# Substitutions in a nanobody against Streptomyces Immunity protein 50

Target, Immunity protein 50: MRLDSLTDYTVVAVKGIYYLPEESDATASPEAIELIFKESGSLDLTCGTDWTLRIEKGDWPELPKWCYPPDEWAYRDVPALSSETLGKINAVEKQLNEYGDLVQVELQFEGGSRIVAASGESLTVTFISADKG

Starting nanobody: EVQLVESGGGLVQPGGSLRLSCAASGFTFSRYGMGWFRQAPGQEREFVAWISWDGDYTYYSDSAKGRFTISRDNAKNTVYLQMNSLKPEDTGVYFCAKNKSPGGRGGSYSSWGQGTQVTVSS

Backbone model:
Amino acid sequence: MRLDSLTDYTVVAVKGIYYLPEESDATASPEAIELIFKESGSLDLTCGTDWTLRIEKGDWPELPKWCYPPDEWAYRDVPALSSETLGKINAVEKQLNEYGDLVQVELQFEGGSRIVAASGESLTVTFISADKG
Amino acid sequence: EVQLVESGGGLVQPGGSLRLSCAASGFTFSRYGMGWFRQAPGQEREFVAWISWDGDYTYYSDSAKGRFTISRDNAKNTVYLQMNSLKPEDTGVYFCAKNKSPGGRGGSYSSWGQGTQVTVSS
Repeated sequence: MRLDSLTDYTVVAVKGIYYLPEESDATASPEAIELIFKESGSLDLTCGTDWTLRIEKGDWPELPKWCYPPDEWAYRDVPALSSETLGKINAVEKQLNEYGDLVQVELQFEGGSRIVAASGESLTVTFISADKG
Repeated sequence: EVQLVESGGGLVQPGGSLRLSCAASGFTFSRYGMGWFRQAPGQEREFVAWISWDGDYTYYSDSAKGRFTISRDNAKNTVYLQMNSLKPEDTGVYFCAKNKSPGGRGGSYSSWGQGTQVTVSS
């Protein structure tokens, strides 16, 4: 799935992918987030092993194959996003590092809210409400 | 307690070779992916290579491809980095790192070694 085509899609849910033995830490971040589309299908955002942002087709409601062993992994709501209405993606903004690798995306929704996903030593996900102008 | 201890660094001339080792303890080594990173003075830590928990998948930075080989020996709880055709630009402290979660392919790392110095100088 191309980043440029995401503006054809409406996000109906965002799930975090968590390793269950660690999720008891209130500060734990998900290993990935998954955007679930109204149109069908899903998209995974994760940190690559080289700290770049990786974007791959998801298999919602099935966990990615790298979630091994599968009984120790789960989808959960992302706390920062748990009560937010998203919707149709209006624009996608990318940030690249000095080598041309993707390190951040910002998804801008028609309602004015935004999600920022950034790579690093861990995946960070920030929600920005529509009343922030 | 997770411990990662790197060794095998040293001074070498350009074109030379070194083999780094990372001895791991305090966790089930064979369940976790492992990575090598490096840091030159005044620079941020830079990815070098990664290997999956079972050794079946590897990934290299562009600067490492064709010159460096990551491997692991799960019976010895050790990950290795064979570095060939070394260049002055490879100079830095090399760190091994343990992925945060078993079986994952993500870039989250939970434990780091103290590092071993590699110096490539004529």

The site on the target combines aromatic residues (Tyr19, Trp51, Trp66, Trp73), charged residues (Glu31, Arg54, Glu56) and a strand-and-loop segment from Thr46 to Asp50. The nanobody's framework rests against target Trp51, CDR2 meets target Thr49 and Asp50, and CDR3 covers much of the remainder. Numbering is sequential along each chain and follows no antibody scheme.

All structures and effects on binding are computed rather than measured. Each step modifies the incumbent, the best design so far.

## G107N

Computed binding falls sharply with G107N. In the incumbent, Gly107 of CDR3 forms a backbone-to-backbone hydrogen bond with target Cys47, whereas the variant cannot be placed reliably. Asparagine may hinder the close approach of the two backbones.

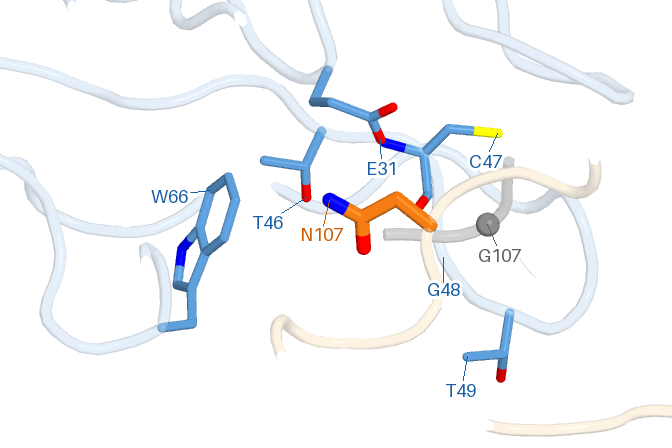
G107N beside target Glu31, Cys47 and Thr49, with the old side chain in gray, the new in orange and target residues in blue. Here and below, any dashes link polar atoms that lie close in one sampled model; the text follows the consensus of the predictions, so the two can differ.

## R105Y+G106Y

The CDR3 pair R105Y+G106Y raises predicted affinity and becomes the incumbent. Position 105 gives up a salt bridge to target Glu56 and packing on Trp66, and now only grazes target Thr49. Tyr106, replacing a glycine that made little contact, lies against target Thr46, Arg54, Glu56 and Trp66 and hydrogen-bonds to Glu56.

Elsewhere, binder Ser108 gains a backbone hydrogen bond to target Glu31 as binder Ser101 loses its bond there, and binder Tyr59 releases target Asp50. The ring and hydroxyl of Tyr106 plausibly suit this mixed aromatic and polar patch, although the step does not separate the two substitutions.

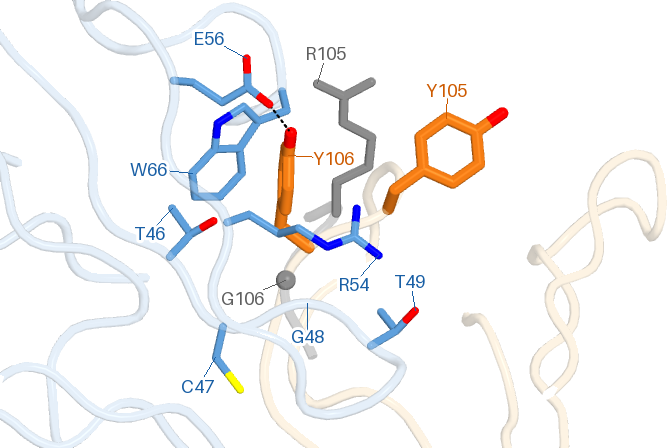
R105Y+G106Y with target Thr46, Arg54, Glu56 and Trp66.

## Y106D+Y109M

With Y106D+Y109M, the nanobody is expected to be a far weaker binder. The pair removes the Tyr106 ring and replaces CDR3 Tyr109, which packs against target Thr49 and hydrogen-bonds to its backbone. No dependable complex emerges. Aspartate may be repelled by target Glu56, but either substitution could be responsible.

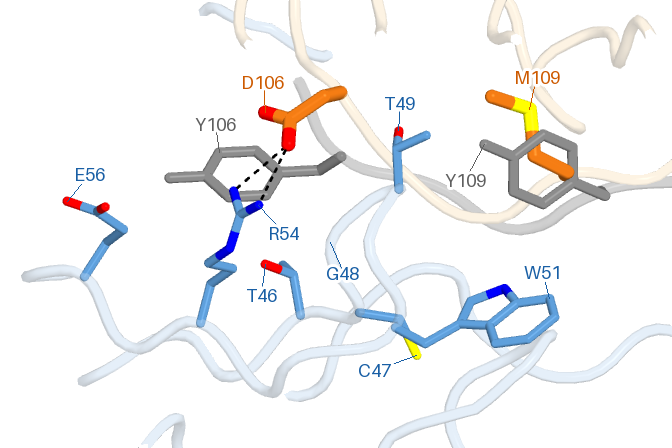
Y106D+Y109M with target Thr49, Arg54 and Glu56.

## S101R

Predicted affinity is lower after S101R. Ser101 in CDR3 sits against target Tyr19 and Trp73; arginine keeps both contacts and adds a salt bridge to target Glu31. The contacts alone do not explain the loss, though a long side chain may be costly to accommodate here.

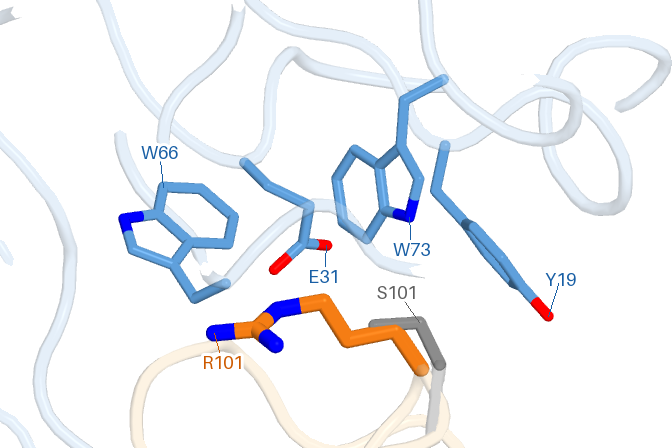
S101R among target Tyr19, Glu31 and Trp73.

## K100N

K100N sends computed binding steeply down. In the incumbent, CDR3 Lys100 forms a salt bridge with target Glu31, while the variant's placement is uncertain. Asparagine, shorter and neutral, probably cannot replace that charge pairing.

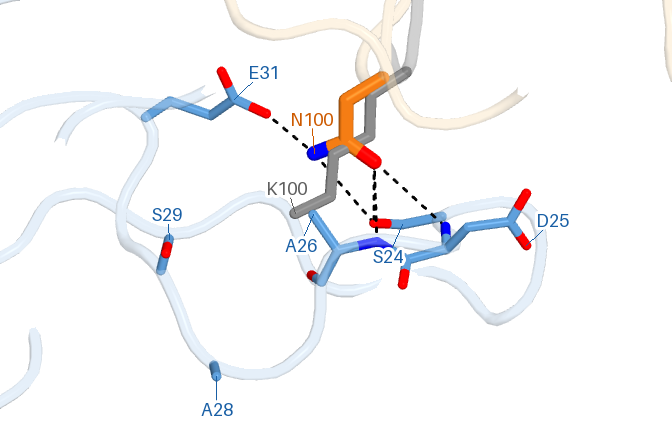
K100N near target Asp25, Ser29 and Glu31.

## Y32F+S108R

The Y32F+S108R variant has lower predicted affinity. In CDR1, position 32 loses a marginal contact with target Tyr19. In CDR3, Ser108 hydrogen-bonds to target Glu31, whereas arginine forms a salt bridge with it, bonds to the backbone of target Ser29 and reaches Glu121. Serine's compact hydrogen bonding may be preferable, but Y32F could also contribute.

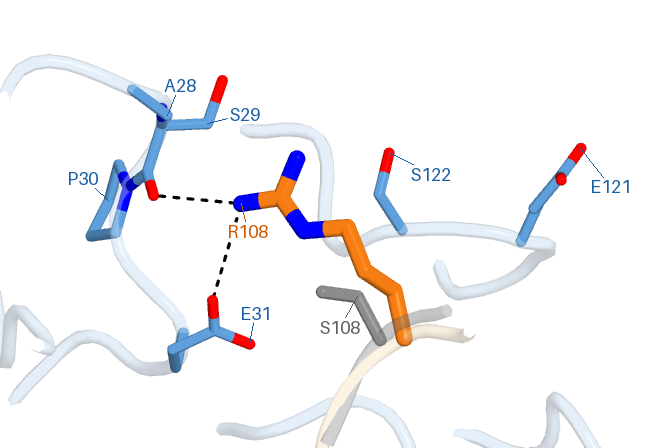
S108R with target Ser29, Glu31, Glu121 and Ser122.

## W50H+G107L

W50H+G107L is expected to give a much weaker binder. The incumbent uses CDR2 Trp50 to cover target Thr49 and Gly107 to pair with the target's backbone; the variant has no trustworthy bound arrangement. A smaller ring, crowding by leucine, or both could account for this.

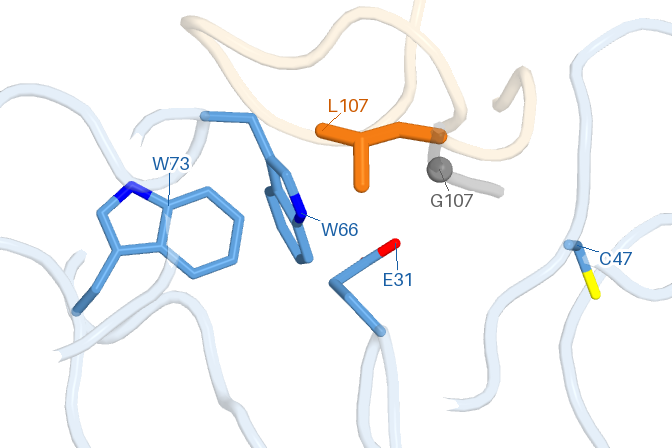
G107L with target Glu31, Cys47, Trp66 and Trp73.

## Y105P

Computed binding goes down with Y105P. Tyr105 only skims target Thr49, whereas proline rests on target Trp66 and binder Tyr109 gains contact with target Trp51. These additions do not explain the decline; proline may restrict the CDR3 backbone unfavorably.

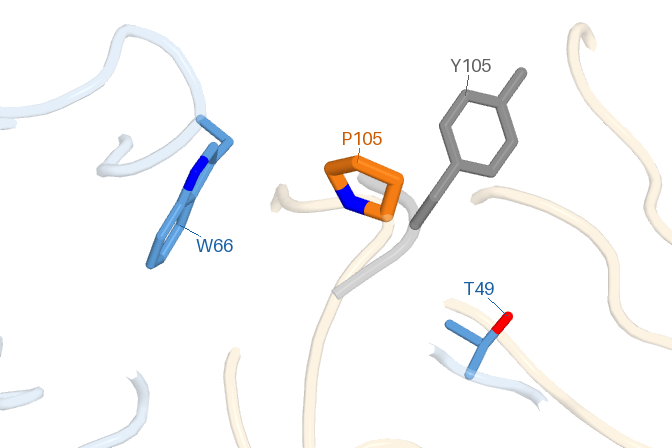
Y105P beside target Thr49 and Trp66.

## R31D

R31D gives higher predicted affinity and is carried forward alongside R105Y+G106Y. CDR1 Arg31, salt-bridged to target Glu72 in the starting design, hardly reaches it by this stage, and aspartate makes no persistent contact. Binder Lys100 gains packing on target Tyr19, while binder Ser108 loses it on target Ser122. The benefit appears indirect, and its cause is unclear.

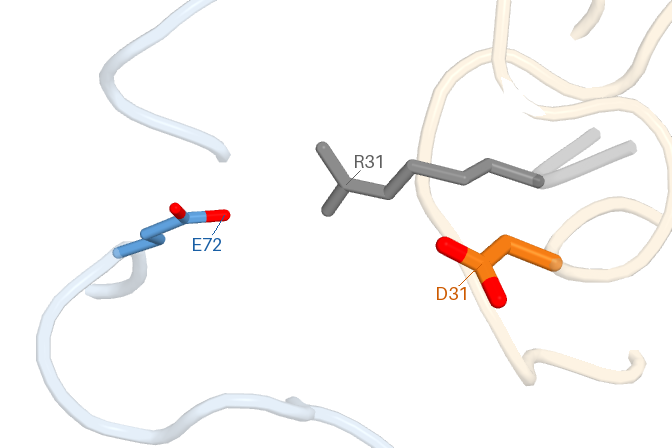
R31D and target Glu72.

## S101Y+Y109Q

Predicted affinity is far lower for S101Y+Y109Q. A large ring replaces the serine beside target Tyr19 and Trp73, and glutamine replaces the tyrosine that holds target Thr49. Without a reliable structure, crowding at binder position 101 and lost packing at 109 are both possible causes.

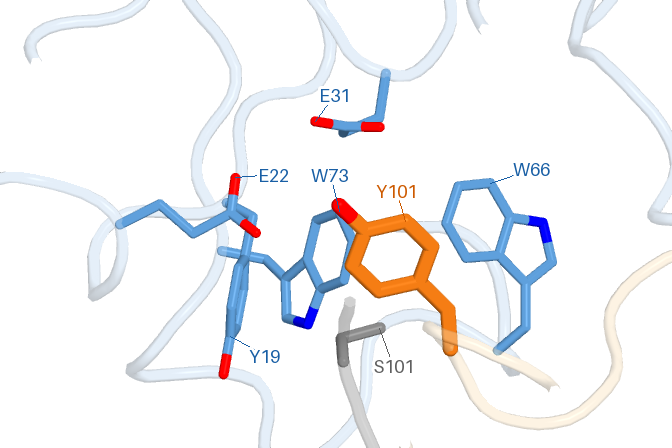
S101Y among target Tyr19, Glu31 and Trp73.

## S101G

S101G lowers computed binding. Glycine retains only faint contact with target Tyr19 and Trp73, although binder Lys100 gains packing against target Glu31. Taken with S101R, this suggests that the position favors a side chain that is small yet reaches both rings.

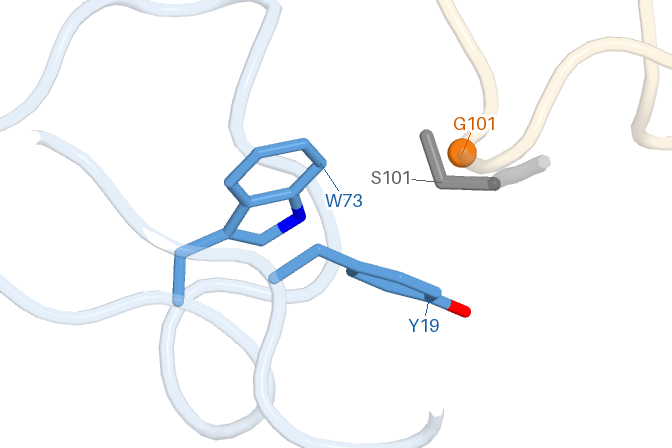
S101G with target Tyr19 and Trp73.

## S110A

The S110A variant is expected to be a weaker binder. Neither serine nor alanine at this CDR3 position touches the target consistently, so the contacts offer no explanation. The hydroxyl might help to shape the loop.

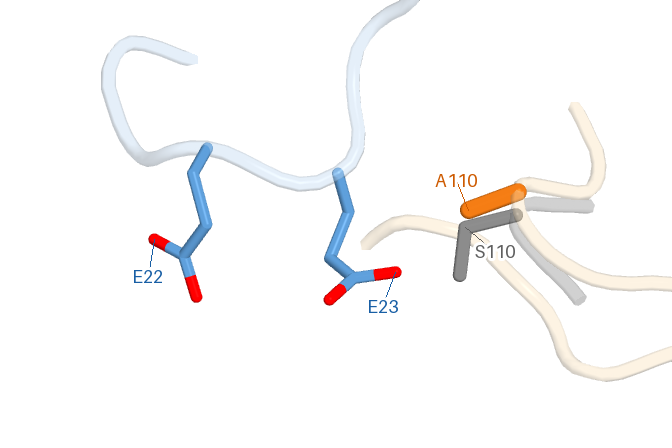
S110A with target Glu22 and Glu23.

## Y59T+G107T

Y59T+G107T leaves predicted affinity essentially unchanged, and the incumbent stays. CDR2 position 59 loses its light contacts with target Thr49 and Arg54. Binder Thr107 lacks the backbone bond and merely brushes target Glu31, Cys47 and Thr49. Glycine is thus not indispensable, at least alongside Y59T, though the contacts do not show why threonine is tolerated.

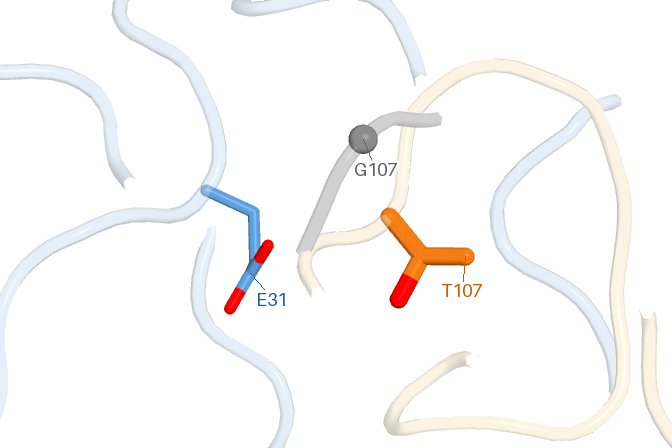
G107T near target Glu31, with the old binder laid onto the new pose.

## S108Y+S110R

After S108Y+S110R, computed binding drops heavily. Binder Ser108 hydrogen-bonds to target Glu31, while Ser110 has no lasting partner, and enlarging both leaves the binding mode unresolved. This part of CDR3 may have little tolerance for bulk.

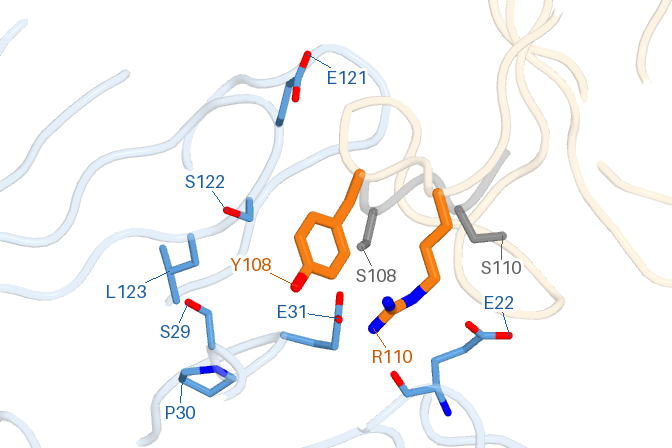
S108Y+S110R laid onto the earlier design's pose, near target Glu22, Glu31 and Ser122.

## Y59E+S101I

Y59E+S101I reduces predicted affinity. Binder Glu59 gains a hydrogen bond to target Thr49 and a salt bridge to Arg54, but sits near the like charge of target Asp50. Ile101 keeps serine's aromatic neighbors and adds target Glu31. Binder Trp112 reaches target Glu121, but binder Lys100 leaves target Tyr19 and binder Glu46 approaches target Glu98. Repulsion or isoleucine's bulk may outweigh the new contacts.

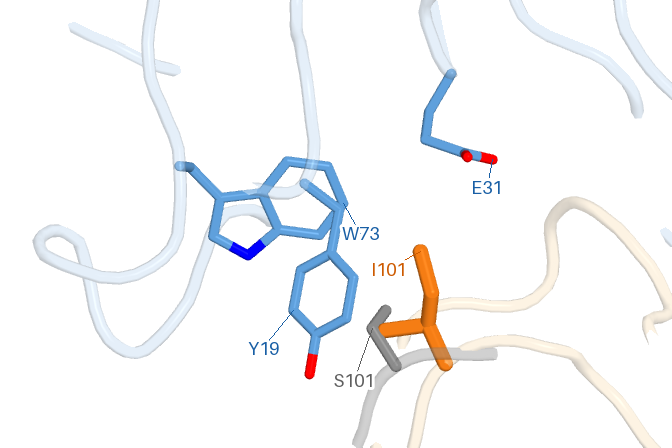
S101I among target Tyr19, Glu31 and Trp73.

## Y106G+S110A

With Y106G+S110A, predicted affinity is much lower. Position 106 loses its packing on target Trp66 and scarcely meets Cys47 and Thr49. Position 110 remains out of contact, and binder Tyr109 gains packing on target Trp51. Since S110A alone costs less, removal of the ring probably deepens the loss.

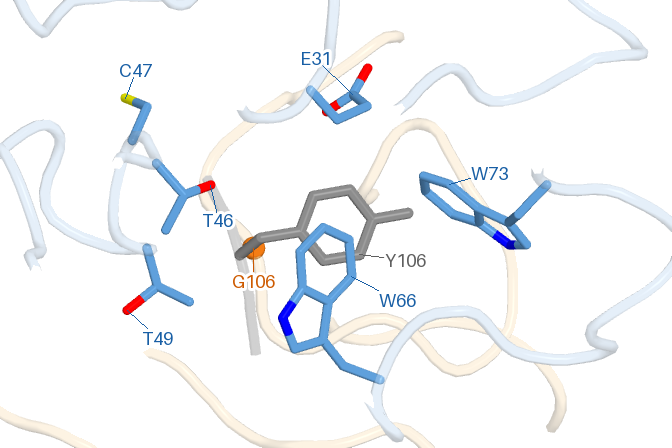
Y106G with target Cys47, Thr49 and Trp66.

## G107Y

G107Y causes a large fall in computed binding. Where glycine pairs with the backbone of target Cys47, the tyrosine variant finds no convincing fit. Like asparagine and leucine, tyrosine extends farther from the backbone than threonine and may exceed the available space.

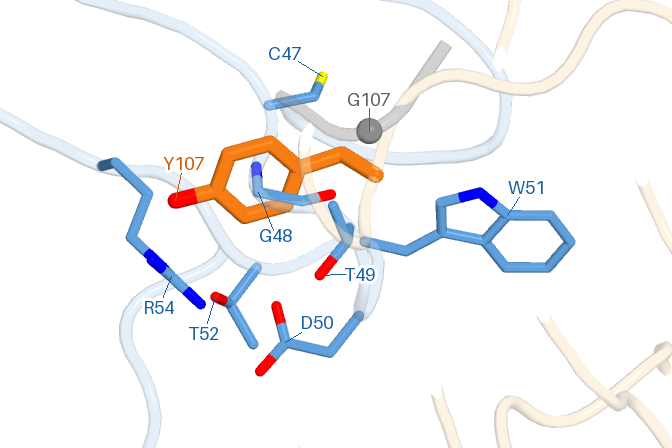
G107Y laid onto the earlier design's pose, beside target Cys47, Thr49 and Trp51.

## Y59R+N99Q

Computed binding goes up with Y59R+N99Q, and both substitutions are kept. Arg59 turns a glancing contact with target Thr49 into a hydrogen bond, and CDR3 Gln99 lightly touches the same residue, where asparagine had no stable contact. Arginine may also suit the nearby negative charge of target Asp50, but neither substitution is tested alone.

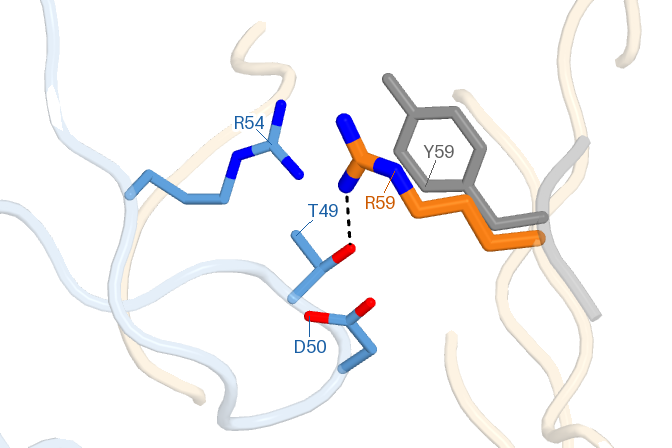
Y59R with target Thr49, Asp50 and Arg54.

## The resulting design

The best design carries R31D+Y59R+N99Q+R105Y+G106Y. Its predicted affinity is far higher than that of the starting nanobody, and its interface is modelled with confidence.

Final nanobody: EVQLVESGGGLVQPGGSLRLSCAASGFTFSDYGMGWFRQAPGQEREFVAWISWDGDYTRYSDSAKGRFTISRDNAKNTVYLQMNSLKPEDTGVYFCAKQKSPGGYYGSYSSWGQGTQVTVSS

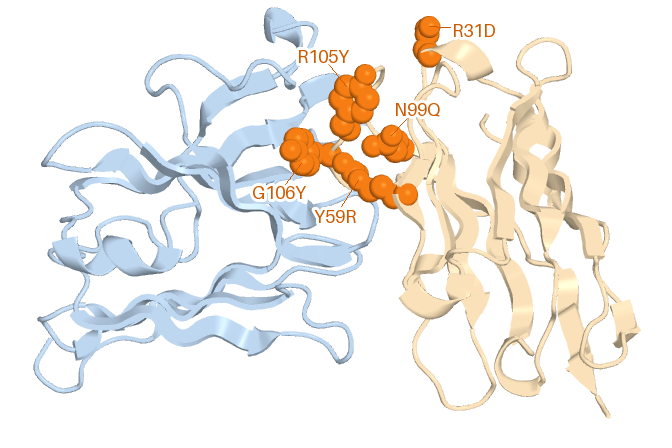
The whole final complex, with the target in pale blue, the binder in pale orange and the substituted side chains as orange spheres.

## What the target wants from a binder

The predictions favor an interface carried largely by CDR3. On the binder, this means a positive Lys100 and a small, polar Ser108 facing target Glu31, a compact Ser101 against target Tyr19 and Trp73, an aromatic Tyr106 by target Trp66 and Glu56, and Gly107 paired with target Cys47. Binder Trp50, Arg59 and Tyr109 supply packing and hydrogen bonds around target Thr49, although each is examined only in paired substitutions. Framework Phe37, Arg45 and Trp112 surround target Trp51 and remain untested.

The predictions disfavor asparagine or larger residues at binder position 107, either bulk or glycine at 101, proline at 105, and loss of Lys100, the Tyr106 ring or the Ser110 hydroxyl. Pairs that enlarge position 108 also fare poorly. An added salt bridge does not ensure higher predicted affinity, and at several CDR3 positions a close fit appears to matter more than extra contacts.